Mutating a Minibinder Against a DUF3806 Protein

The target was a DUF3806 domain-containing protein from Bacillota, possibly a single domain of a longer chain. Its site was mostly helical, with a short strand and loops alongside. Nonpolar residues such as Phe103, Tyr124, Phe131 and Phe138 lay among charged ones, including Lys108, Arg111 and Glu137.

Target sequence: MEIQNTAAKSCENLAATAVEYAASLGKVLDYTPASVSVLDEILQIYHEDIHHSEPTEDQVYSVALIFGAYLGECIRLSVPQDSGCQWVIVEGEPVLDQMGVRFGPVSKVYRRLTNCEEESLIPYFHVVAGFVRERPEFDS

Starting binder sequence: MRIRFLKQEYDEEERKLYLYFDVDGEEVVAVLKIAGRDELNIARKLIENLAEKNNGEFTEEKLIKIIKVLEGGEDAEESAEEFRRMLEEVRKQ

Predicted structure:
């Protein structure tokens, strides 16, 4: 039994929760690259509601965990299986790891929600997926 | 053609990453629009790792792919073509 399989299963379940939340809003998250735009719209709704609902940091992180896992699944599913991209747990947080290079979609979503800086998910998805997809050629 | 990485500089106000190369004795600059901090971190790490691995040397083909990945999206082909034109101008000299 590998820790990677446990992390992967957890992130699959979190992503499935994101799909259910999106459905309650009348939105479809289908793991396609185009759905990253739909995710960004959902996050904008939560971002604008922060001043009214005044959620705790833990509540915001819980949302980021769910939707960050979804974003990471979109990335992982958009690249070849043999790219070596996999979920691992770092200090209690799931991150994507490809041969030692790590990406934090949970942290990205958290910043998108809190808007310390404007943090569009769409360029992030394309840059990370592109890097993962092309990494073997870069390394050769 | 010989392409050697010199340095990188980031302009936070314009969100542009400048990559400086020596191409057969001429300085050529690739300018990449970086959408956010994660994208910047990815770009810097990629360039540093590749430069270190290859003693600072890059092939034209590899640089074009790097530019396309780091631009990510609609501007990727245009940025790649602009860089190709810069290299072609060096060849004509």
């Amino acid at each position: 039994m590998e820790i990677q399989n446990t992390a992967a299963k957890s992130c699959e379940n979190l992503a499935a929760t994101a799909v259910e939340y999106a459905a309650s809003l009348g939105k479809v998250l289908d793991y396609t690259p185009a759905s990253v735009s739909v995710l960004d719209e959902i996050l904008q709704i939560y971002h604008e509601d922060i001043h009214h609902s005044e959620p705790t940091e833990d509540q915001v992180y819980s949302v980021a965990l769910i939707f960050g896992a979804y974003l990471g699944e979109c990335i992982r599913l958009s690249v070849p299986q043999d790219s070596g991209c996999q979920w691992v747990i770092v200090e209690g947080e799931p991150v994507l790891d490809q041969m030692g290079v790590r990406f934090g979609p949970v942290s990205k979503v958290y910043r998108r929600l809190t808007n310390c800086e404007e943090e569009s998910l769409i360029p992030y998805f394309h840059v990370v997926a592109g890097f993962v997809r092309e990494r073997p050629e870069f390394d050769s | 053609m010989r392409i050697r990485f010199l340095k990188q500089e980031y302009d936070e106000e314009e969100r542009k990453l400048y990559l400086y190369f020596d191409v057969d004795g001429e300085e050529v600059v690739a300018v990449l629009k970086i959408a956010g901090r994660d994208e910047l971190n990815i770009a810097r790490k990629l360039i540093e790792n590749l430069a270190e691995k290859n003693n600072g040397e890059f092939t034209e083909e590899k640089l074009i792919k790097i530019i396309k990945v780091l631009e990510g999206g609609e501007d990727a082909e245009e940025s790649a073509e602009e860089f190709r034109r810069m290299l072609e101008e060096v060849r004509k000299q």

The 93-residue binder met this site mainly through two helices. Each mutant was made from the best design so far, called the template, and compared with it. Below, residues numbered above 100 belong to the target and all others to the binder. All structures and binding effects were predicted, not measured, and may be mistaken.

1. Introduced into the starting design, the mutation of glycine 36 to arginine produced a large loss in predicted binding. Gly36 lay in a loop and had no steady contact with the target, and the mutant could not be docked reliably. Glycine allows tight turns and close approaches, so the loop may have lacked the freedom or room for a larger residue.

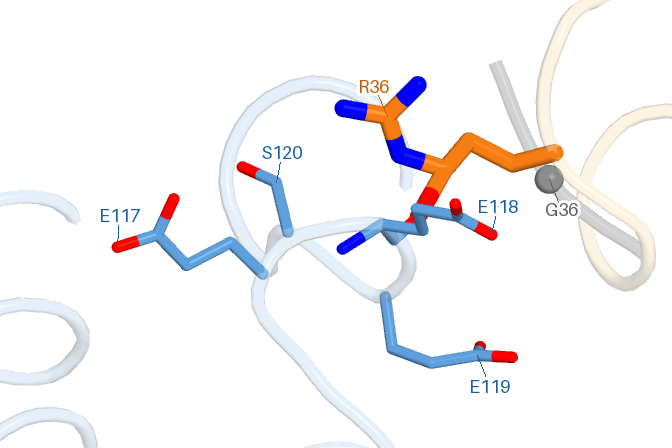
Glycine 36 to arginine near target Glu117 to Ser120, with the old side chain gray, the new one orange and target residues blue. Throughout, dashed lines are the polar contacts of just the one model drawn; only those that persist from model to model count as bonds in the text.

2. Changing valine 69 to glutamine probably left the binder holding the target far less tightly. From the second helix, Val69 had rested against the target's Gly130, Phe131, Glu134 and Phe138. With glutamine, no convincing complex emerged. A longer, polar side chain seemed ill suited to this close, largely nonpolar fit.

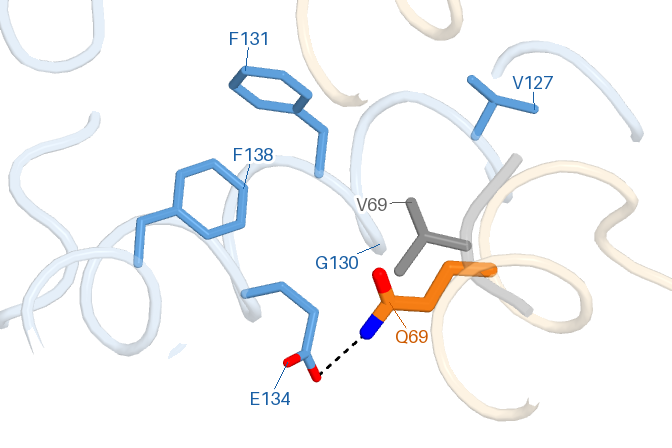
Valine 69 to glutamine, with target Gly130, Phe131, Glu134 and Phe138.

3. The binder with arginine 37 changed to leucine and isoleucine 47 to methionine was predicted to outbind the template. Neither first-helix position had touched the target steadily; afterward Leu37 grazed target Glu119, while Met47 stayed clear. Nearby, Asp38 settled against target Lys108 and Arg111 instead of Tyr124, Glu39 gained Pro123, and both Glu39 and Ile42 left Val127. A small reseating of the helix may have helped, but neither mutation could be credited alone. Both were carried forward in the new template.

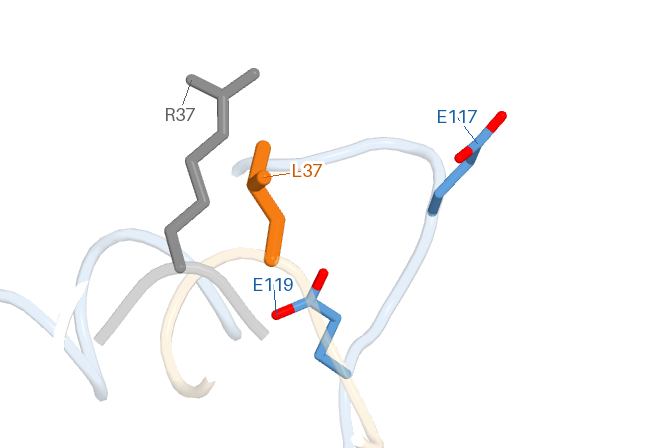
Arginine 37 to leucine, with target Glu117 and Glu119.

4. In the new template, mutating glutamate 71 to tyrosine caused a steep drop in computed binding. Glu71, on the second helix, had only brushed target Val127, and the tyrosine made no lasting contact. Asp38 also stopped packing against target Arg111, but these small changes did not explain so large a loss.

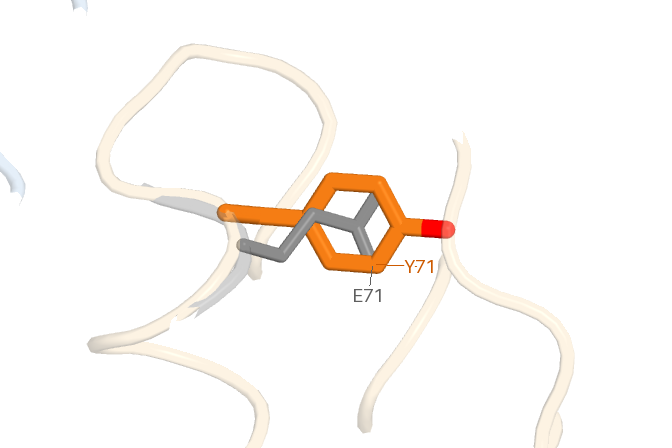
Glutamate 71 to tyrosine, with no target residue near enough to draw.

5. Mutating leucine 50 to lysine was expected to leave the binder much more weakly attached. Leu50, on the first helix, had lain against the target's Phe131 and Phe138. The lysine gave up both rings and hydrogen-bonded to the backbone of Ser140. The binder shifted, and Asp38 lost its salt bridge to target Lys108. One polar bond was apparently poor compensation for the lost nonpolar packing.

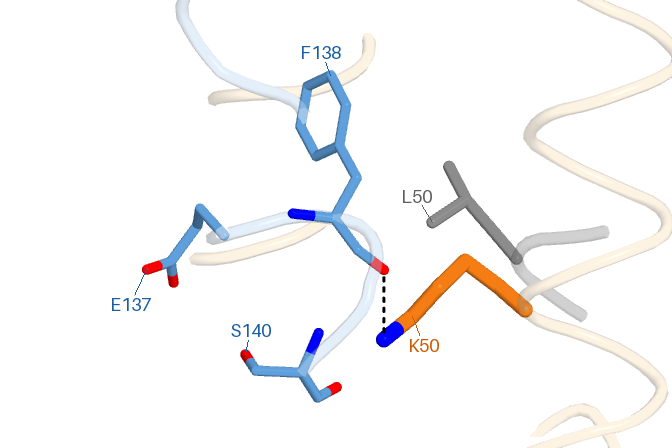
Leucine 50 to lysine, with the old binder overlaid on the new pose beside target Glu137, Phe138 and Ser140.

6. The binder with leucine 50 changed to tryptophan and lysine 62 to arginine fell far short of the template in the prediction. Trp50 still met target Phe131 and Phe138, and Arg62, on the second helix, kept the lysine's packing and backbone hydrogen bond with Phe138. However, Asn54 lost its own bond to that backbone, and Leu46 and Asp38 lost packing on target Phe103 and Arg111, respectively. The larger side chains may have displaced their neighbors, and a new salt bridge from Arg15 to target Glu118 did not rescue the mutant.

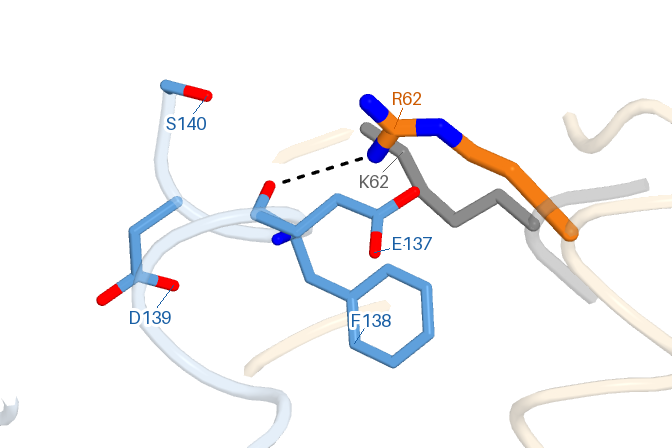
Lysine 62 to arginine, with target Glu137, Phe138, Asp139 and Ser140.

7. Introduced together, aspartate 38 to glutamate and leucine 50 to tryptophan brought a large loss in modelled binding. Asp38 had formed salt bridges with target Lys108 and Arg111, and Leu50 had covered the two phenylalanines. No dependable binding arrangement was found for the mutant. Glutamate kept the charge but lengthened the side chain; since Trp50 had also been present in mutant 6, the loss could not be assigned to Glu38.

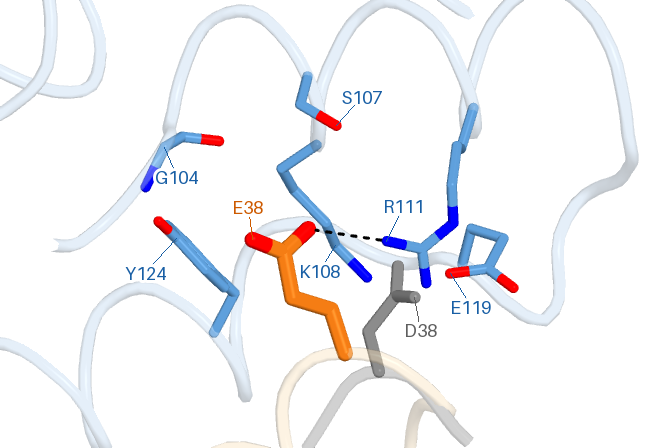
Aspartate 38 to glutamate, with target Lys108, Arg111, Glu119 and Tyr124.

8. Changing asparagine 54 to aspartate probably loosened the binder's hold. Asn54, on the first helix, had hydrogen-bonded to the backbone of target Phe138, whereas the aspartate made no stable contact. Asp38 also lost its packing against target Lys108 and Arg111. Aspartate has nearly the shape of asparagine but lacks its hydrogen-bond donor, and its charge may have been unwelcome near the target's acidic tail.

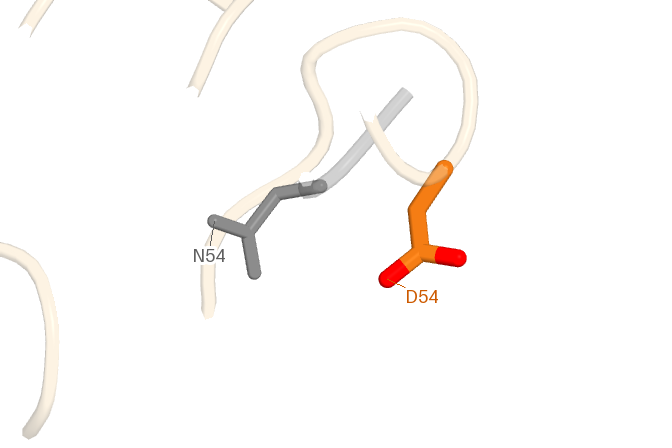
Asparagine 54 to aspartate, with the old binder overlaid on the new pose and no target residue within drawing range.

9. The binder with aspartate 38 changed to glutamine and asparagine 54 to phenylalanine was computed to underperform the template by a wide margin. Neutral Gln38 still touched target Lys108 and Arg111 but formed neither salt bridge. Phe54 leaned on target Phe138 in place of the hydrogen bond, and Lys62 lost its hold on that residue. Although Lys53 gained a salt bridge to target Asp139, polar contacts had been lost at both ends of the interface, and either loss could have mattered.

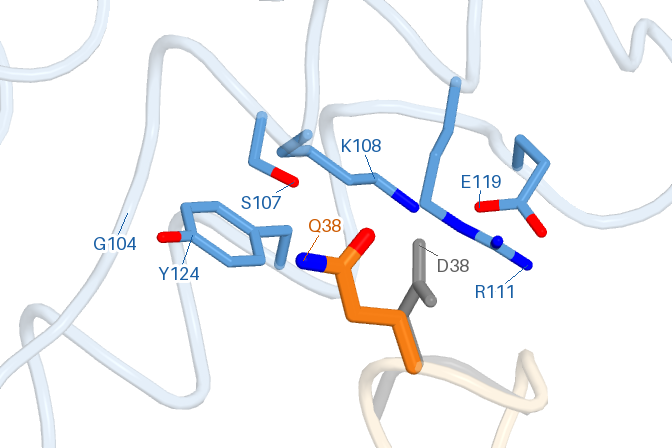
Aspartate 38 to glutamine, with target Lys108, Arg111, Glu119 and Tyr124.

10. Introduced alone, asparagine 54 to phenylalanine produced a large loss in predicted binding. The ring merely skimmed target Phe138 and Asp139, the backbone hydrogen bond was gone, and Asp38 no longer packed against target Arg111. This mutation could therefore have accounted for the result of mutant 9. Together with mutant 8, it suggested that position 54 needed the amide's hydrogen bond more than it needed bulk.

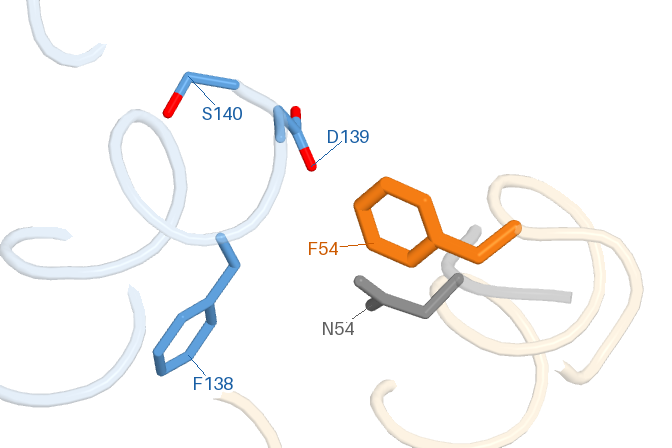
Asparagine 54 to phenylalanine, with target Phe138, Asp139 and Ser140.

11. Mutating phenylalanine 5 to tyrosine probably left the binder gripping the target more tightly. Neither ring made steady contact from this position on the first strand, and the only change noted was a lost hydrogen bond between Glu39 and the backbone of target Tyr124. The contacts did not explain the gain, though the added hydroxyl may have acted within the binder's own fold. Tyr5 was kept in the template.

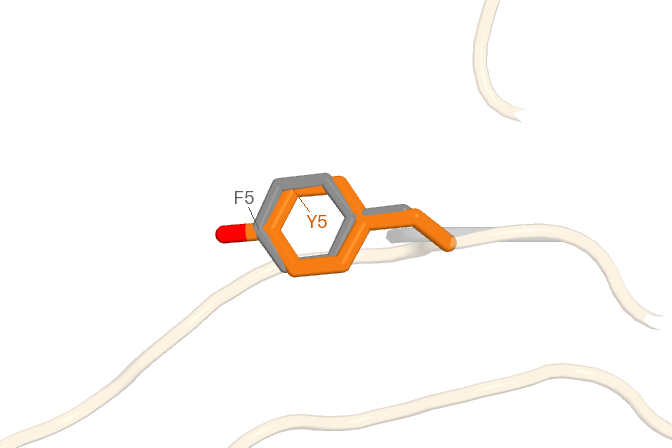
Phenylalanine 5 to tyrosine, with no target residue close enough to show.

12. The binder with glycine 36 changed to histidine and valine 69 to arginine was predicted to bind far more weakly than the template. Gly36 had lightly touched target Glu119, and Val69 had sat against Gly130 and the neighboring phenylalanines. The mutant found no well-defined position on the target. Both sites had already resisted larger side chains, so either mutation might have been sufficient.

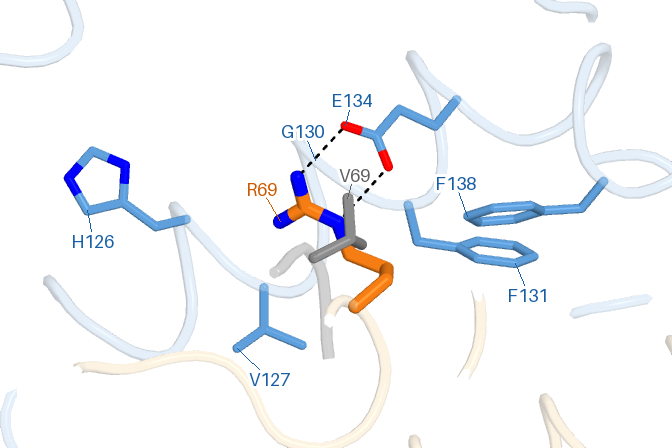
Valine 69 to arginine, with target Gly130, Phe131, Glu134 and Phe138.

13. Placed in the template, valine 69 to phenylalanine sharply reduced computed binding. The ring kept target Gly130, Phe131 and Phe138, exchanging Glu134 for Val127, but the binder moved. Asp38 traded both salt bridges for hydrogen bonds to target Tyr124 and the Gly104 backbone, and Ala35 left target Pro123. Nonpolar character was evidently not enough. Because a glycine lets a partner helix come very close, all three replacements for Val69 were probably too large.

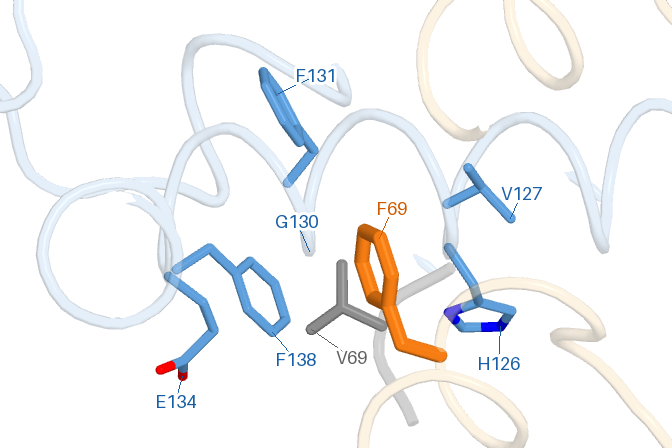
Valine 69 to phenylalanine, with target Val127, Gly130, Phe131 and Phe138.

14. Shortening glutamate 39 to aspartate was expected to leave the binder much less firmly bound. From the first helix, Glu39 had formed a salt bridge with target Lys108 while lying against Pro123 and Tyr124. Aspartate retained only Pro123. The binder slid, separating Asp38 from its salt bridge with target Arg111 and Leu50 from target Phe138. With the charge unchanged, the likely cause was the loss of one methylene group's reach.

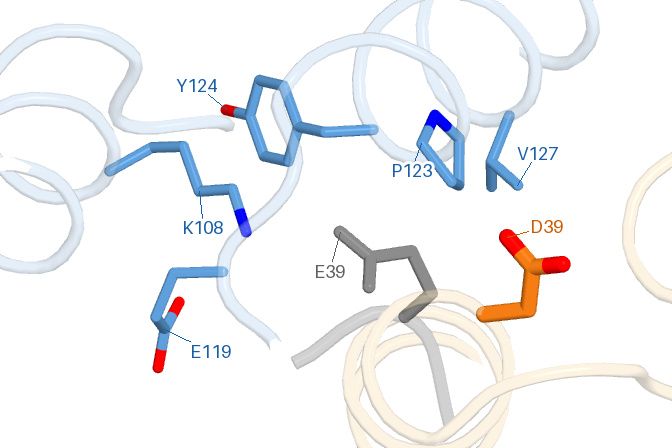
Glutamate 39 to aspartate, with target Lys108, Pro123 and Tyr124.

15. The binder with asparagine 49 changed to valine outbound the template in the prediction. Asn49, on the first helix, had made only glancing contact with target Val101, Phe131 and Arg135. Valine packed against Val101 on the target's strand. Replacing a loosely engaged amide with a small nonpolar group plausibly extended the hydrophobic patch without crowding it. This mutant became the template.

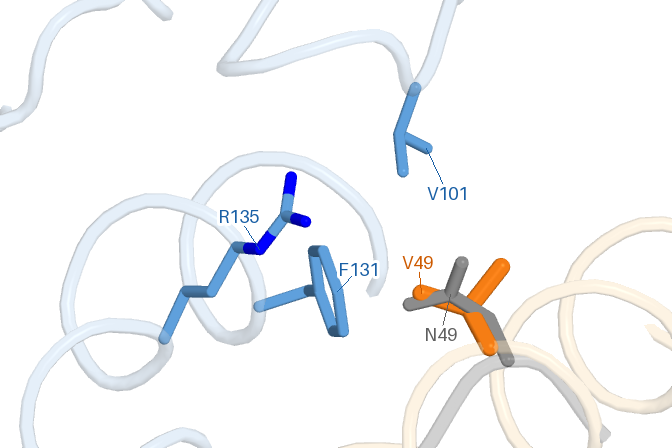
Asparagine 49 to valine, with target Val101, Phe131 and Arg135.

16. Introduced into this template, arginine 15 to proline produced essentially no net change in predicted binding. Arg15, on the second strand, had formed a salt bridge with target Glu117, and proline made no steady contact. The bridge seemed to contribute little, as is common for ion pairs at the edge of an interface. The template kept its arginine.

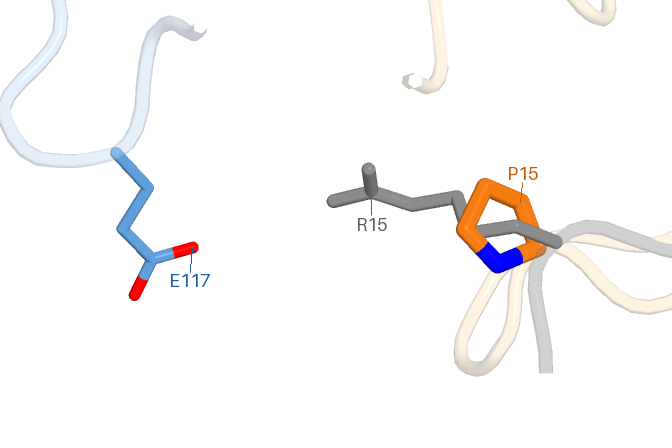
Arginine 15 to proline, with target Glu117.

17. Changing aspartate 38 to alanine and asparagine 54 to serine probably weakened binding. Ala38 scarcely reached target Lys108 and Arg111, and Ser54 did not maintain the bond to the Phe138 backbone, although Arg15 gained a salt bridge with target Glu118. The two effects could not be separated. The loss was milder than in mutant 9, perhaps because small side chains removed contacts without adding bulk.

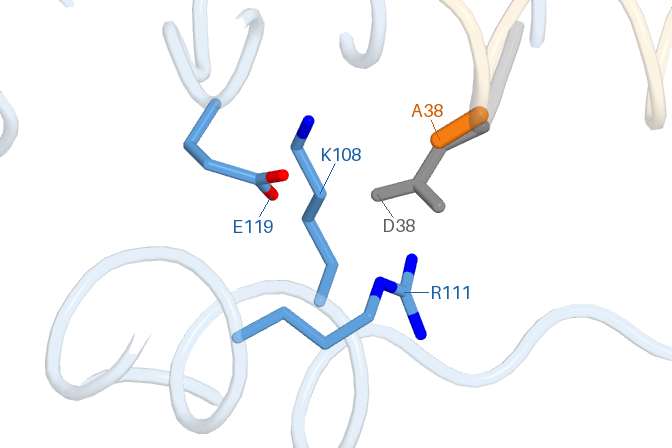
Aspartate 38 to alanine, with target Lys108, Arg111 and Glu119.

18. The binder with leucine 46 changed to tryptophan was modelled as a far poorer binder than the template. Leu46, midway along the first helix, had packed against target Phe103 and Phe131. Tryptophan met Phe131 and Phe138 instead, and the binder was displaced, with Ala35 losing target Pro123 and Asp38 losing Lys108. The indole was probably too large for the space that leucine had filled.

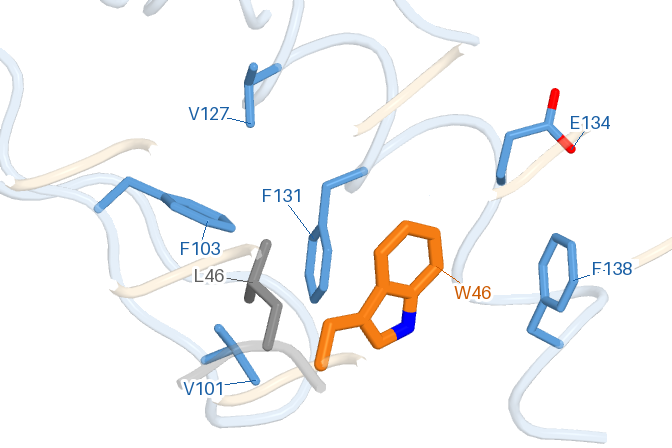
Leucine 46 to tryptophan, with target Phe103, Phe131 and Phe138.

The best design overall was mutant 15, which carried phenylalanine 5 to tyrosine, arginine 37 to leucine, isoleucine 47 to methionine and asparagine 49 to valine. It was predicted to bind far better than the starting design, with a confidently modelled interface.

Final binder sequence: MRIRYLKQEYDEEERKLYLYFDVDGEEVVAVLKIAGLDELNIARKLMEVLAEKNNGEFTEEKLIKIIKVLEGGEDAEESAEEFRRMLEEVRKQ

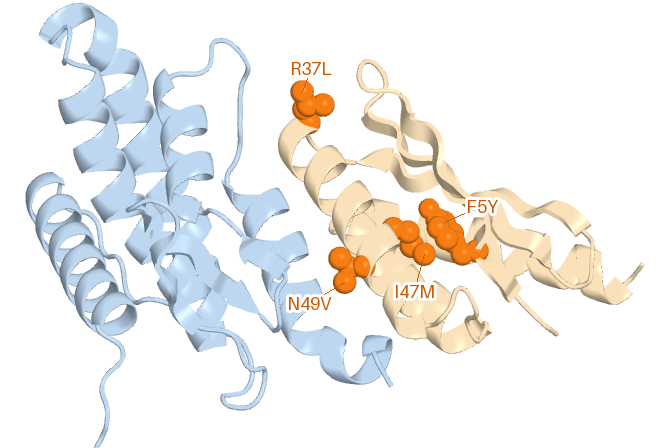
The final complex, with the target pale blue, the binder pale orange and the side chains that differ from the start as orange spheres.

For this target, the predictions favored a center of modestly sized aliphatic side chains: Leu46 and Leu50 against the target's Phe103, Phe131 and Phe138, Val69 against Gly130, and Val49 against Val101. Ile42 and Ile66 added packing on target Tyr124 and Phe138 but were never varied. At one end, the predictions favored acids facing target Lys108 and Arg111, with the full length of glutamate at position 39 and aspartate at 38, although the latter was only ever changed in double mutants. At the other end, they favored the amide of Asn54 bonding to the Phe138 backbone, with Lys62 and Lys65 also engaging the target's tail.

The predictions disfavored aromatic bulk or long polar side chains in the center, larger residues at Gly36, and tyrosine at position 71. The outlying salt bridge from Arg15 appeared dispensable. Three of the four retained mutations made little or no contact with the target, so positions outside the interface also merited testing, provided the central fit and the polar contacts at either end were preserved.